# An antibody Fv against a Streptomyces pyridoxamine 5'-phosphate oxidase family protein

An exposed aspartate, set in a loop between a strand and a helix, marked the site studied here. It belonged to a pyridoxamine 5'-phosphate oxidase family protein from an unclassified Streptomyces, possibly represented by only one domain. Every structure and outcome below was computed, and none was measured.

Target sequence: MSRATVELPAGTRAFLTSPRTATLTTLRPDGTPHVTPVHFTFDATTGLVRVTTRAAARKARNVSAGGPAARVALCQADGFRWVTLEGRAAVTDDPACLAEAVRRYTARYRTAPPTPLDLVVVEIAVDRVLSLNL

Starting Fv: VH: QVQLQQSGSEMARPGASVKLPCKASGDFLQFHNLHWVKQRHGHGPEWIGNIHPYDGRTNYAEKFKNKVTLTVDRSSRTVYMHLSRLTSEDSAVYYCTRRDRYTETVYWGQGTSLTVSS VL: DILMTQTPLSLPVSLGDQASISCRSSQNLLGLFGVNYLEWYLQRPGQSPKLLIYKVSNRASGVPDRFSGSGSGTDFTLKISRVEAEDLGIYYCFQRGVIPHTFGGGTKLEIK

The two are predicted to dock like this:
């Protein structure tokens, strides 16, 4: 089964494992951008990014409203070093997907994420990478 | 609207293997687990397992681990359930089902009726 | 595996009656993050199951408000305030919070 993932250099993968905040950009239904800070995890094996959030959050609603091909961008920066990960996104509350997102979050940030009753995960299938100074 | 297309009937001999398709239309499989359910005539449904079509991750009920293998062919938008070493106990209707988180809707295929007989 | 036990197995009613179906899980269904992934399905003859209630008490799209779900922990109830002919069939509770996902044994709602 072929993978539709982007291969990343080792330095870029290492940068993406540091427990930093990134920005996530989603599009509102009227096409205007919405940008907020997020915690995220990146699975280098599959190219999947995970962002836990609330179902009611604007970022989750924006992804849901954009339908099956909704595109998002996530940028992690540290001074002049940065990586932007772009891809298609979807929202799920599947308990196995939530459990995996929480496990990965906890490993990266050394604490459990907030887990409200309307917890969902935004999954991003990364297909484009932009970076500088890495 | 998402539709899950299954074959209507399949026949097989004891000891053989079969491969039951579930083809998704519309918004395809990328981030939504697809589940399989067995229902013998006159009995309640049993959950068999699922597959995440993007990362290939599977889960199986213990009863089915040595009977069933789930695979996905992304190019054809089809999930396959492989059943091996068939017996008359495997004669049943097999449903594939998928949940749409956005609309809180569950889609069911029409079911495949598998008959295992000599 | 979580065993889901439904009572009664058969529920004869007259049209217009209130009906109540119980589902008990062998383990607490407060699964991931305090959410009970407990659902109710109706299966009419010759059809696949149809989702009625998800997360204990939320009606699926298109389900009439005469259907209501309640409960927590290990004890859950589906109520139908006024049974109509289209409500006849077999009701299943279902949990999807823990793998393997499991169905109850079913309750047949039928006319006296």
């Amino acid at each position: 089964m072929s993978r539709a993932t982007v291969e990343l250099p080792a330095g870029t993968r290492a940068f993406l494992t540091s427990p930093r905040t990134a920005t996530l950009t989603t599009l509102r239904p009227d096409g205007t951008p919405h940008v907020t800070p997020v915690h995220f995890t990146f699975d280098a094996t599959t190219g999947l990014v995970r962002v836990t959030t609330r179902a009611a959050a604007r970022k989750a609603r924006n992804v849901s409203a954009g339908g099956p091909a909704a595109r998002v961008a996530l940028c992690q920066a540290d001074g002049f070093r940065w990586v932007t990960l772009e891809g298609r996104a979807a929202v799920t509350d599947d308990p196995a997907c939530l459990a995996e997102a929480v496990r990965r979050y906890t490993a990266r940030y050394r604490t459990a994420p907030p887990t409200p009753l309307d917890l969902v995960v935004v999954e991003i299938a990364v297909d484009r990478v932009l970076s500088l100074n890495l | 609207q998402v539709q899950l297309q299954q074959s209507g009937s399949e026949m097989a001999r004891p000891g053989a293997s079969v491969k039951l398709p579930c083809k998704a239309s519309g918004d395809f499989l990328q981030f939504h687990n697809l589940h399989w359910v067995k229902q013998r005539h006159g009995h309640g449904p049993e959950w068999i397992g699922n597959i995440h079509p993007y990362d290939g991750r599977t889960n199986y009920a213990e009863k089915f681990k040595n009977k069933v293998t789930l695979t996905v062919d992304r190019s054809s938008r089809t999930v396959y359930m492989h059943l091996s070493r068939l017996t008359s106990e495997d004669s049943a209707v097999y449903y594939c089902t998928r949940r749409d988180r956005y609309t809180e809707t569950v889609y069911w295929g029409q079911g495949t009726s598998l008959t295992v007989s000599s | 595996d979580i065993l889901m036990t439904q009572t009664p197995l058969s529920l004869p009613v007259s049209l217009g009656d209130q009906a109540s179906i119980s589902c008990r899980s062998s383990q607490n269904l407060l699964g991931l993050f305090g959410v009970n992934y407990l659902e109710w399905y109706l299966q009419r003859p010759g059809q696949s199951p149809k989702l009625l209630i998800y997360k204990v008490s939320n009606r699926a799209s298109g389900v009439p408000d005469r259907f209501s779900g309640s409960g927590s922990g290990t004890d859950f109830t589906l109520k139908i305030s006024r049974v109509e002919a289209e409500d006849l069939g077999i009701y299943y509770c279902f949990q999807r919070g823990v793998i393997p996902h499991t169905f109850g044994g079913g309750t047949k709602l039928e006319i006296k």

HC and LC denote the antibody's heavy and light chains, each numbered sequentially rather than by an antibody scheme. In the starting model, that aspartate, target Asp93, formed salt bridges with HC Arg101 and LC Lys55. CDR-H1 and CDR-H2 covered the target's strands, while CDR-L1 lay against the helix beginning at target Pro95. Each mutant was made from the current lead, initially the starting Fv, and compared with it.

## The strand surface and the helices

HC D27L/F31Y was predicted to diminish binding sharply. In CDR-H1, Asp27 had rested against target Pro68, and Phe31 against target Ala89, Ala90, Glu123 and Ala125. The mutant could not be placed reliably. A new hydroxyl may have suited this largely nonpolar patch poorly, but the two mutations were not separated.

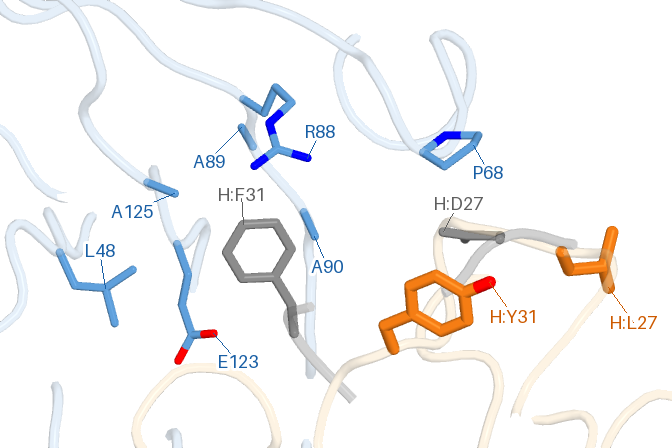
HC D27L/F31Y is overlaid on the earlier pose near target Pro68, Ala90, Glu123 and Ala125, with old side chains gray, new ones orange and target residues blue. Throughout, dashed lines are the polar contacts of just the one model drawn; the description keeps to bonds found in a majority of the models.

With LC L32W, the modelled interface deteriorated. Leu32 of CDR-L1 had made no consistent target contact, and the mutant's pose was uncertain. The indole may have been too bulky beside the helix, though the contacts offered no explanation.

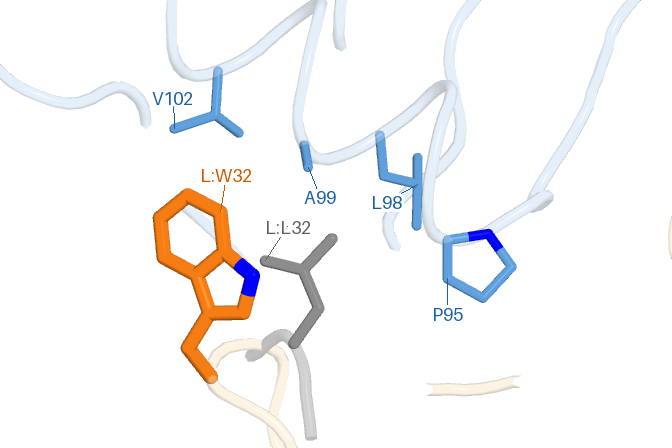
LC L32W is shown with target Pro95, Leu98, Ala99 and Val102.

HC Y102L left predicted binding essentially unchanged and was not adopted. The CDR-H3 tyrosine had touched target Ser64 and Ala65, whereas leucine reached only Ser64. The ring and its hydroxyl therefore seemed dispensable.

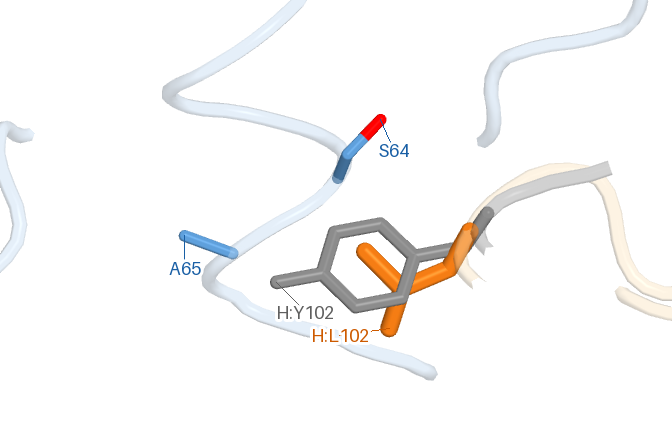
HC Y102L is shown with target Ser64 and Ala65.

The pair HC Y54W/LC G97Y was predicted to destabilize the complex severely. Tyr54 of CDR-H2 had hydrogen-bonded to the target Thr46 backbone and lain against target Leu48 and Ala125, while Gly97 of CDR-L3 had grazed target Pro95. No dependable pose emerged. Both mutations added bulk, and either could have crowded the interface.

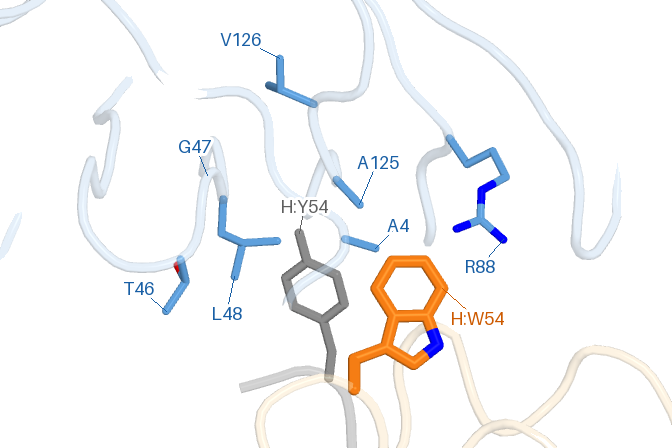
HC Y54W is overlaid on the earlier pose near target Thr46, Leu48 and Ala125.

LC R96F made the modelled interface deteriorate greatly. Arg96 of CDR-L3 had only brushed target Asp93, Asp94 and Pro95, yet without it the binding geometry became uncertain. Its positive charge probably complemented the acidic loop in a way that a phenyl ring could not.

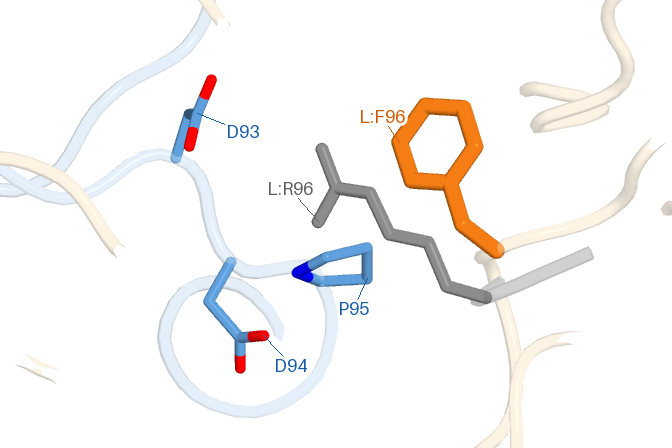
LC R96F is shown with target Asp93, Asp94 and Pro95.

## CDR-H2 and the other loops

HC D55A was predicted to boost binding and became the current lead. Alanine kept the contact with target Thr46 but gave up the aspartate's salt bridge to target Arg50, and LC Val35 lost contact with target Leu117. The salt bridge may not have repaid the cost of stripping water from the carboxylate.

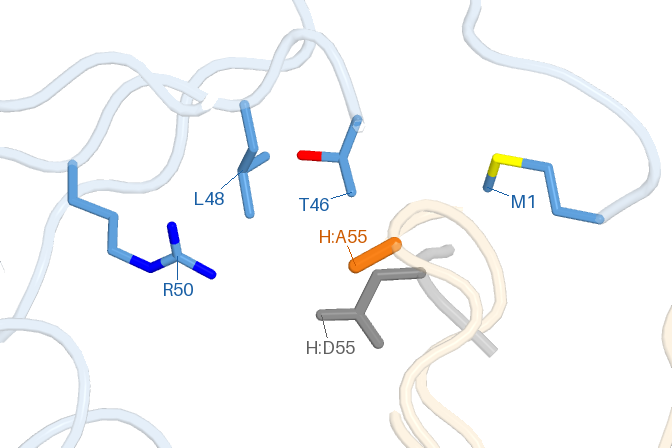
HC D55A is shown with target Thr46, Leu48 and Arg50.

For HC Y54N/Y102M, the prediction was a steep fall in binding. Tyr54 had hydrogen-bonded to the backbone of target Thr46 and Gly47; asparagine lost these bonds and only skimmed target Leu48 and Ala125. Methionine preserved the contact with target Ser64. Elsewhere, LC Val35 regained target Leu117 and LC Arg96 paired with target Asp93. Because position 102 had tolerated leucine, the short asparagine was the likelier cause, although it was not tested alone.

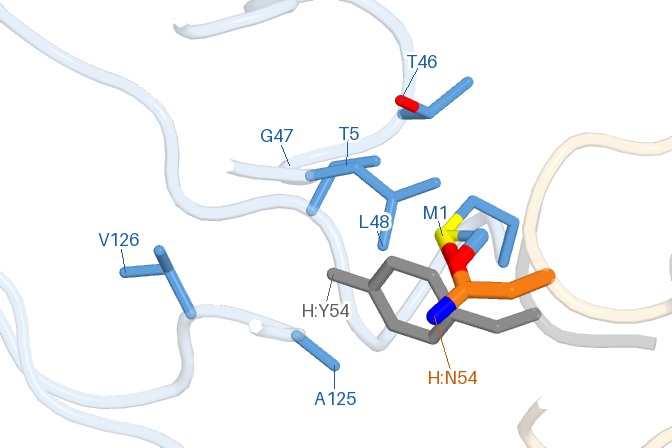
HC Y54N is shown with target Thr46, Gly47, Leu48 and Ala125.

LC G34Q/Y37A was expected to destabilize the complex strongly. In CDR-L1, Gly34 had been marginally in contact with target Leu117, while Tyr37 had covered target Pro95 and hydrogen-bonded to the target Asp93 backbone. The mutant had no well-defined pose. Removing the ring could have uncovered the proline, and replacing glycine could have strained the loop.

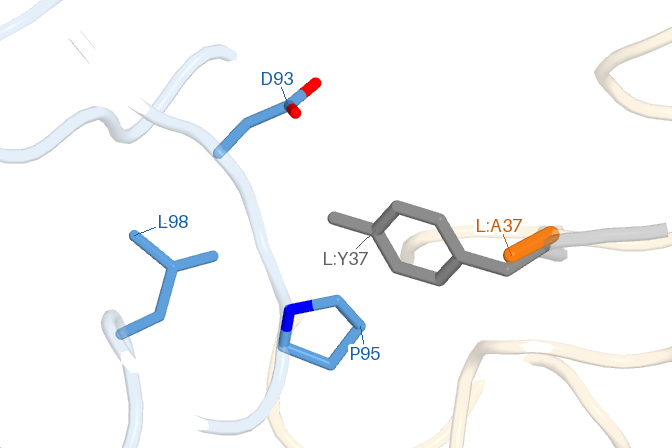
LC Y37A is shown with target Asp93, Pro95 and Leu98.

The modelled interface was about the same after HC F28I, so the lead kept phenylalanine. Neither side chain engaged the target consistently from this CDR-H1 position, which fitted the neutral result.

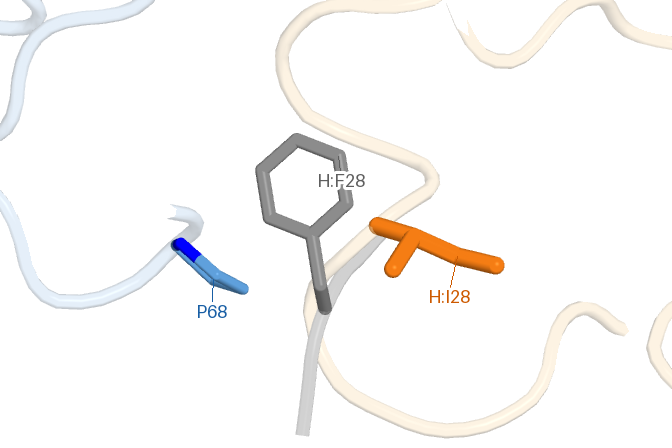
HC F28I is shown with target Pro68.

## The Asp93 loop and its surroundings

HC T58I/R101V was predicted to stabilize the complex and was carried forward. Position 58 in CDR-H2 made no persistent target contact before or after. In CDR-H3, valine exchanged the arginine's salt bridge to target Asp93 for packing along target Val91, Thr92 and Asp93, suggesting that a compact nonpolar group suited this strand end.

The surrounding contacts also shifted. HC Asp27 paired with target Arg88, LC Leu32 reached target Pro95, and HC Arg57 approached the like-charged target Arg50. LC Tyr37 lost its backbone hydrogen bond, and HC Phe31 left target Ala89 and Glu123. The gain could not be assigned to either mutation alone.

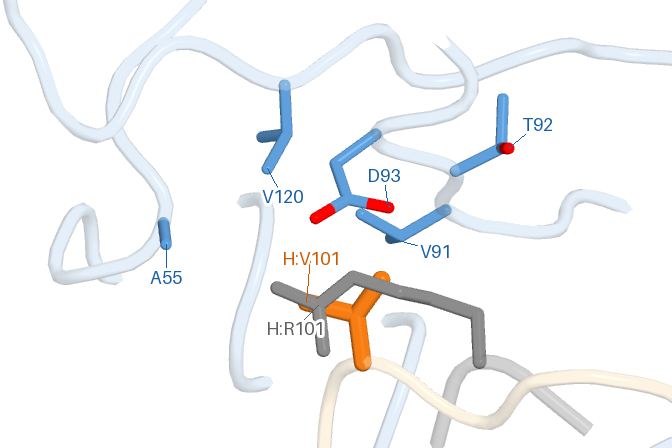
HC R101V is shown with target Val91, Thr92 and Asp93.

LC K55S had no appreciable effect on predicted binding and was set aside. Serine lost the CDR-L2 lysine's salt bridge to target Asp93, and LC Leu32 slipped off target Pro95. This ion pair apparently contributed little on balance.

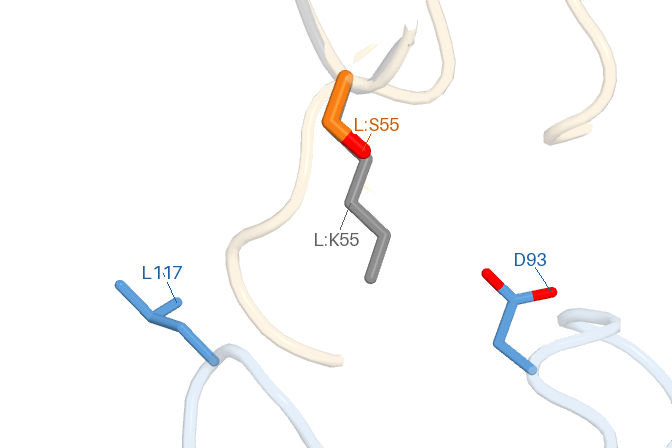
LC K55S is shown with target Asp93 and Leu117.

The modelled interface improved with HC Y54Q/LC Y37F, which became the current lead. Glutamine gave up the tyrosine's contacts with target Ala4 and Gly47, but kept the hydrogen bond to the target Thr46 backbone and the packing against target Leu48 and Ala125. Its extra methylene plausibly supplied the reach that asparagine had lacked. Phe37 still covered target Pro95, shedding a hydroxyl at a position whose hydrogen bond had already gone. Either mutation, or both, could have helped.

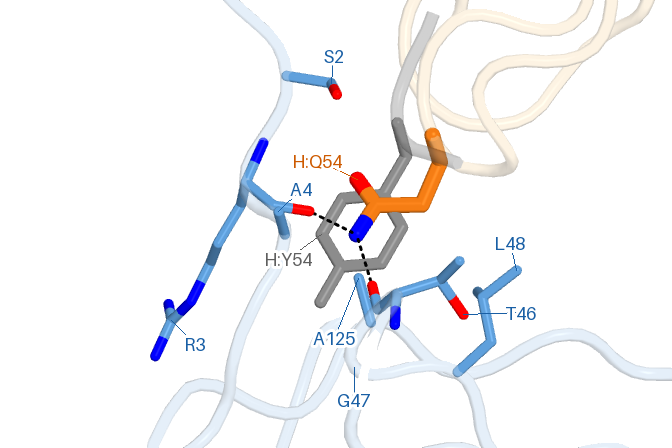
HC Y54Q is shown with target Thr46, Gly47, Leu48 and Ala125.

HC R99Y was predicted to diminish binding. Both side chains made only glancing contact with target Asp93 from CDR-H3, so packing did not explain the loss. Removal of a positive charge near the acidic loop was one possibility.

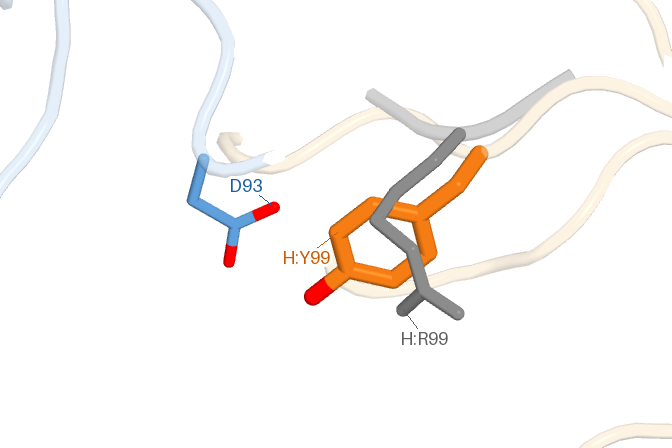
HC R99Y is shown with target Asp93.

HC H32Y neither stabilized nor destabilized the modelled complex noticeably, and histidine was retained. It had lacked a regular partner on the target, and tyrosine added only a light touch from CDR-H1 to target Pro68.

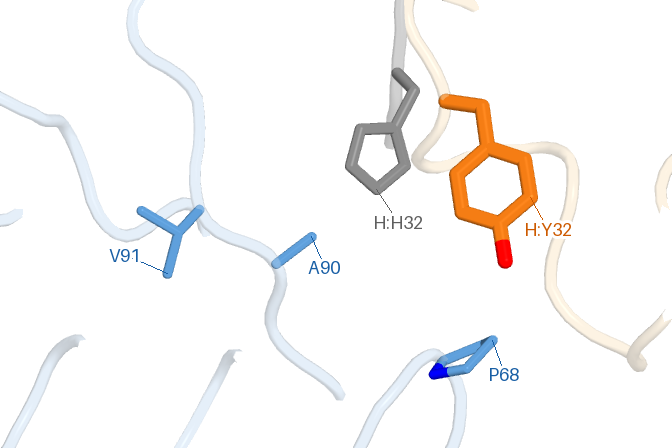
HC H32Y is shown with target Pro68, Ala90 and Val91.

## Leu48, Ala125 and the Thr46 loop

A boost in binding was predicted for HC F31M, and it was taken into the lead. Phenylalanine had lain across target Arg88, Ala90 and Ala125, whereas methionine settled against target Leu48, Glu123, Ile124 and Ala125. LC Leu32 lost a contact with target Ala99. The flexible, nonpolar side chain probably followed the strand surface better than a rigid ring.

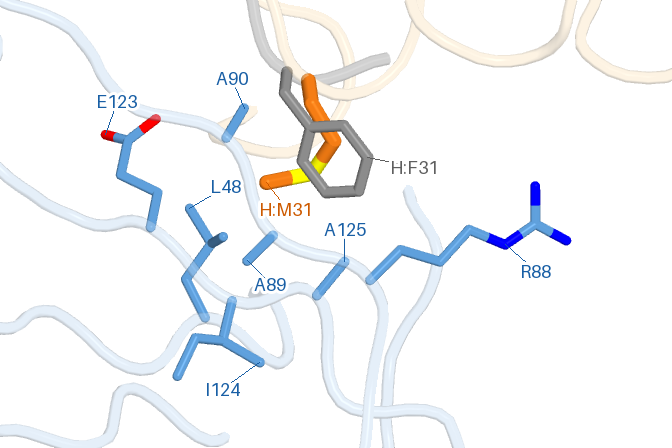
HC F31M is shown with target Leu48, Arg88, Ala90, Glu123, Ile124 and Ala125.

HC Q54R/A55S was predicted to destabilize the complex. Arginine retained the glutamine's contacts and added a hydrogen bond to the target Val126 backbone, while serine sat more closely against target Thr46 than alanine had. However, HC Asn33 lost target Asp94 and HC Arg74 lost target Arg3, although HC Arg57 also moved away from the like-charged target Arg50. Burying a charge at position 54 or a hydroxyl at 55 may have cost more than the new bond returned.

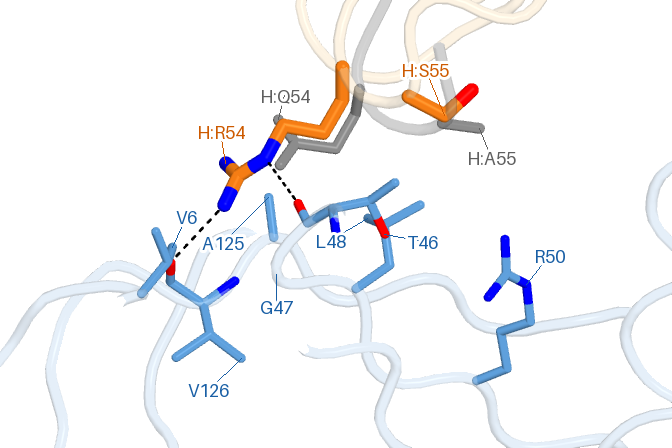
HC Q54R/A55S is shown with target Thr46, Leu48, Arg50 and Val126.

Under HC G56A/R99Y, the modelled interface deteriorated. Gly56 of CDR-H2 had grazed target Met1 and Arg3, and alanine made firmer contact with Arg3. Tyr99 lost the arginine's faint contact with target Asp93. Since R99Y had been unfavorable alone, it could account for the result, leaving the effect of G56A unresolved.

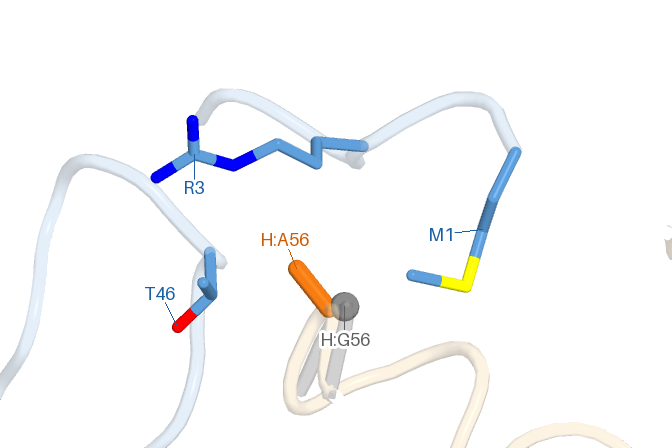
HC G56A is shown with target Met1, Arg3 and Thr46.

## The interface as a whole

The best design combined HC F31M/Y54Q/D55A/T58I/R101V with LC Y37F. It was predicted to bind far better than the starting Fv, and its interface was modelled with confidence.

Final Fv: VH: QVQLQQSGSEMARPGASVKLPCKASGDFLQMHNLHWVKQRHGHGPEWIGNIHPQAGRINYAEKFKNKVTLTVDRSSRTVYMHLSRLTSEDSAVYYCTRRDVYTETVYWGQGTSLTVSS VL: DILMTQTPLSLPVSLGDQASISCRSSQNLLGLFGVNFLEWYLQRPGQSPKLLIYKVSNRASGVPDRFSGSGSGTDFTLKISRVEAEDLGIYYCFQRGVIPHTFGGGTKLEIK

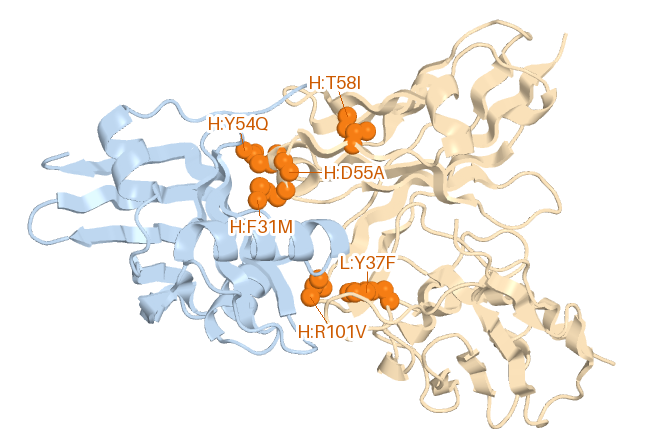
The final complex is shown with the target pale blue, the binder pale orange and side chains that differ from the start as orange spheres.

On the strand surface around target Leu48 and Ala125, the predictions favored a flexible nonpolar side chain at HC 31 and a small, uncharged one at HC 55. HC 54 appeared to need a neutral residue long enough to pack there while hydrogen-bonding to the target Thr46 backbone. Nearby, HC His52 hydrogen-bonded to target Glu123 and HC Arg57 paired with target Glu100, though neither was varied.

Around the acidic loop, the favored designs placed valine at HC 101 against target Thr92 and Asp93, and an aromatic ring at LC 37 over target Pro95, both being inferences from paired mutations. LC Phe33, never mutated, covered target Leu98, Ala99 and Val102. The predictions favored keeping arginine at HC 99 and at LC 96, which formed a salt bridge with target Asp93 in the final model. LC 55 and HC 28, 32 and 102 tolerated the substitutions tried.

The predictions argued against aromatic replacements for those arginines, tryptophan at LC 32 and aspartate at HC 55. Less certainly, they disfavored tyrosine at HC 31, alanine at LC 37, and tryptophan, asparagine or arginine at HC 54. A salt bridge alone was not reason enough to keep a residue, since close, uncharged packing could serve this target better in the models.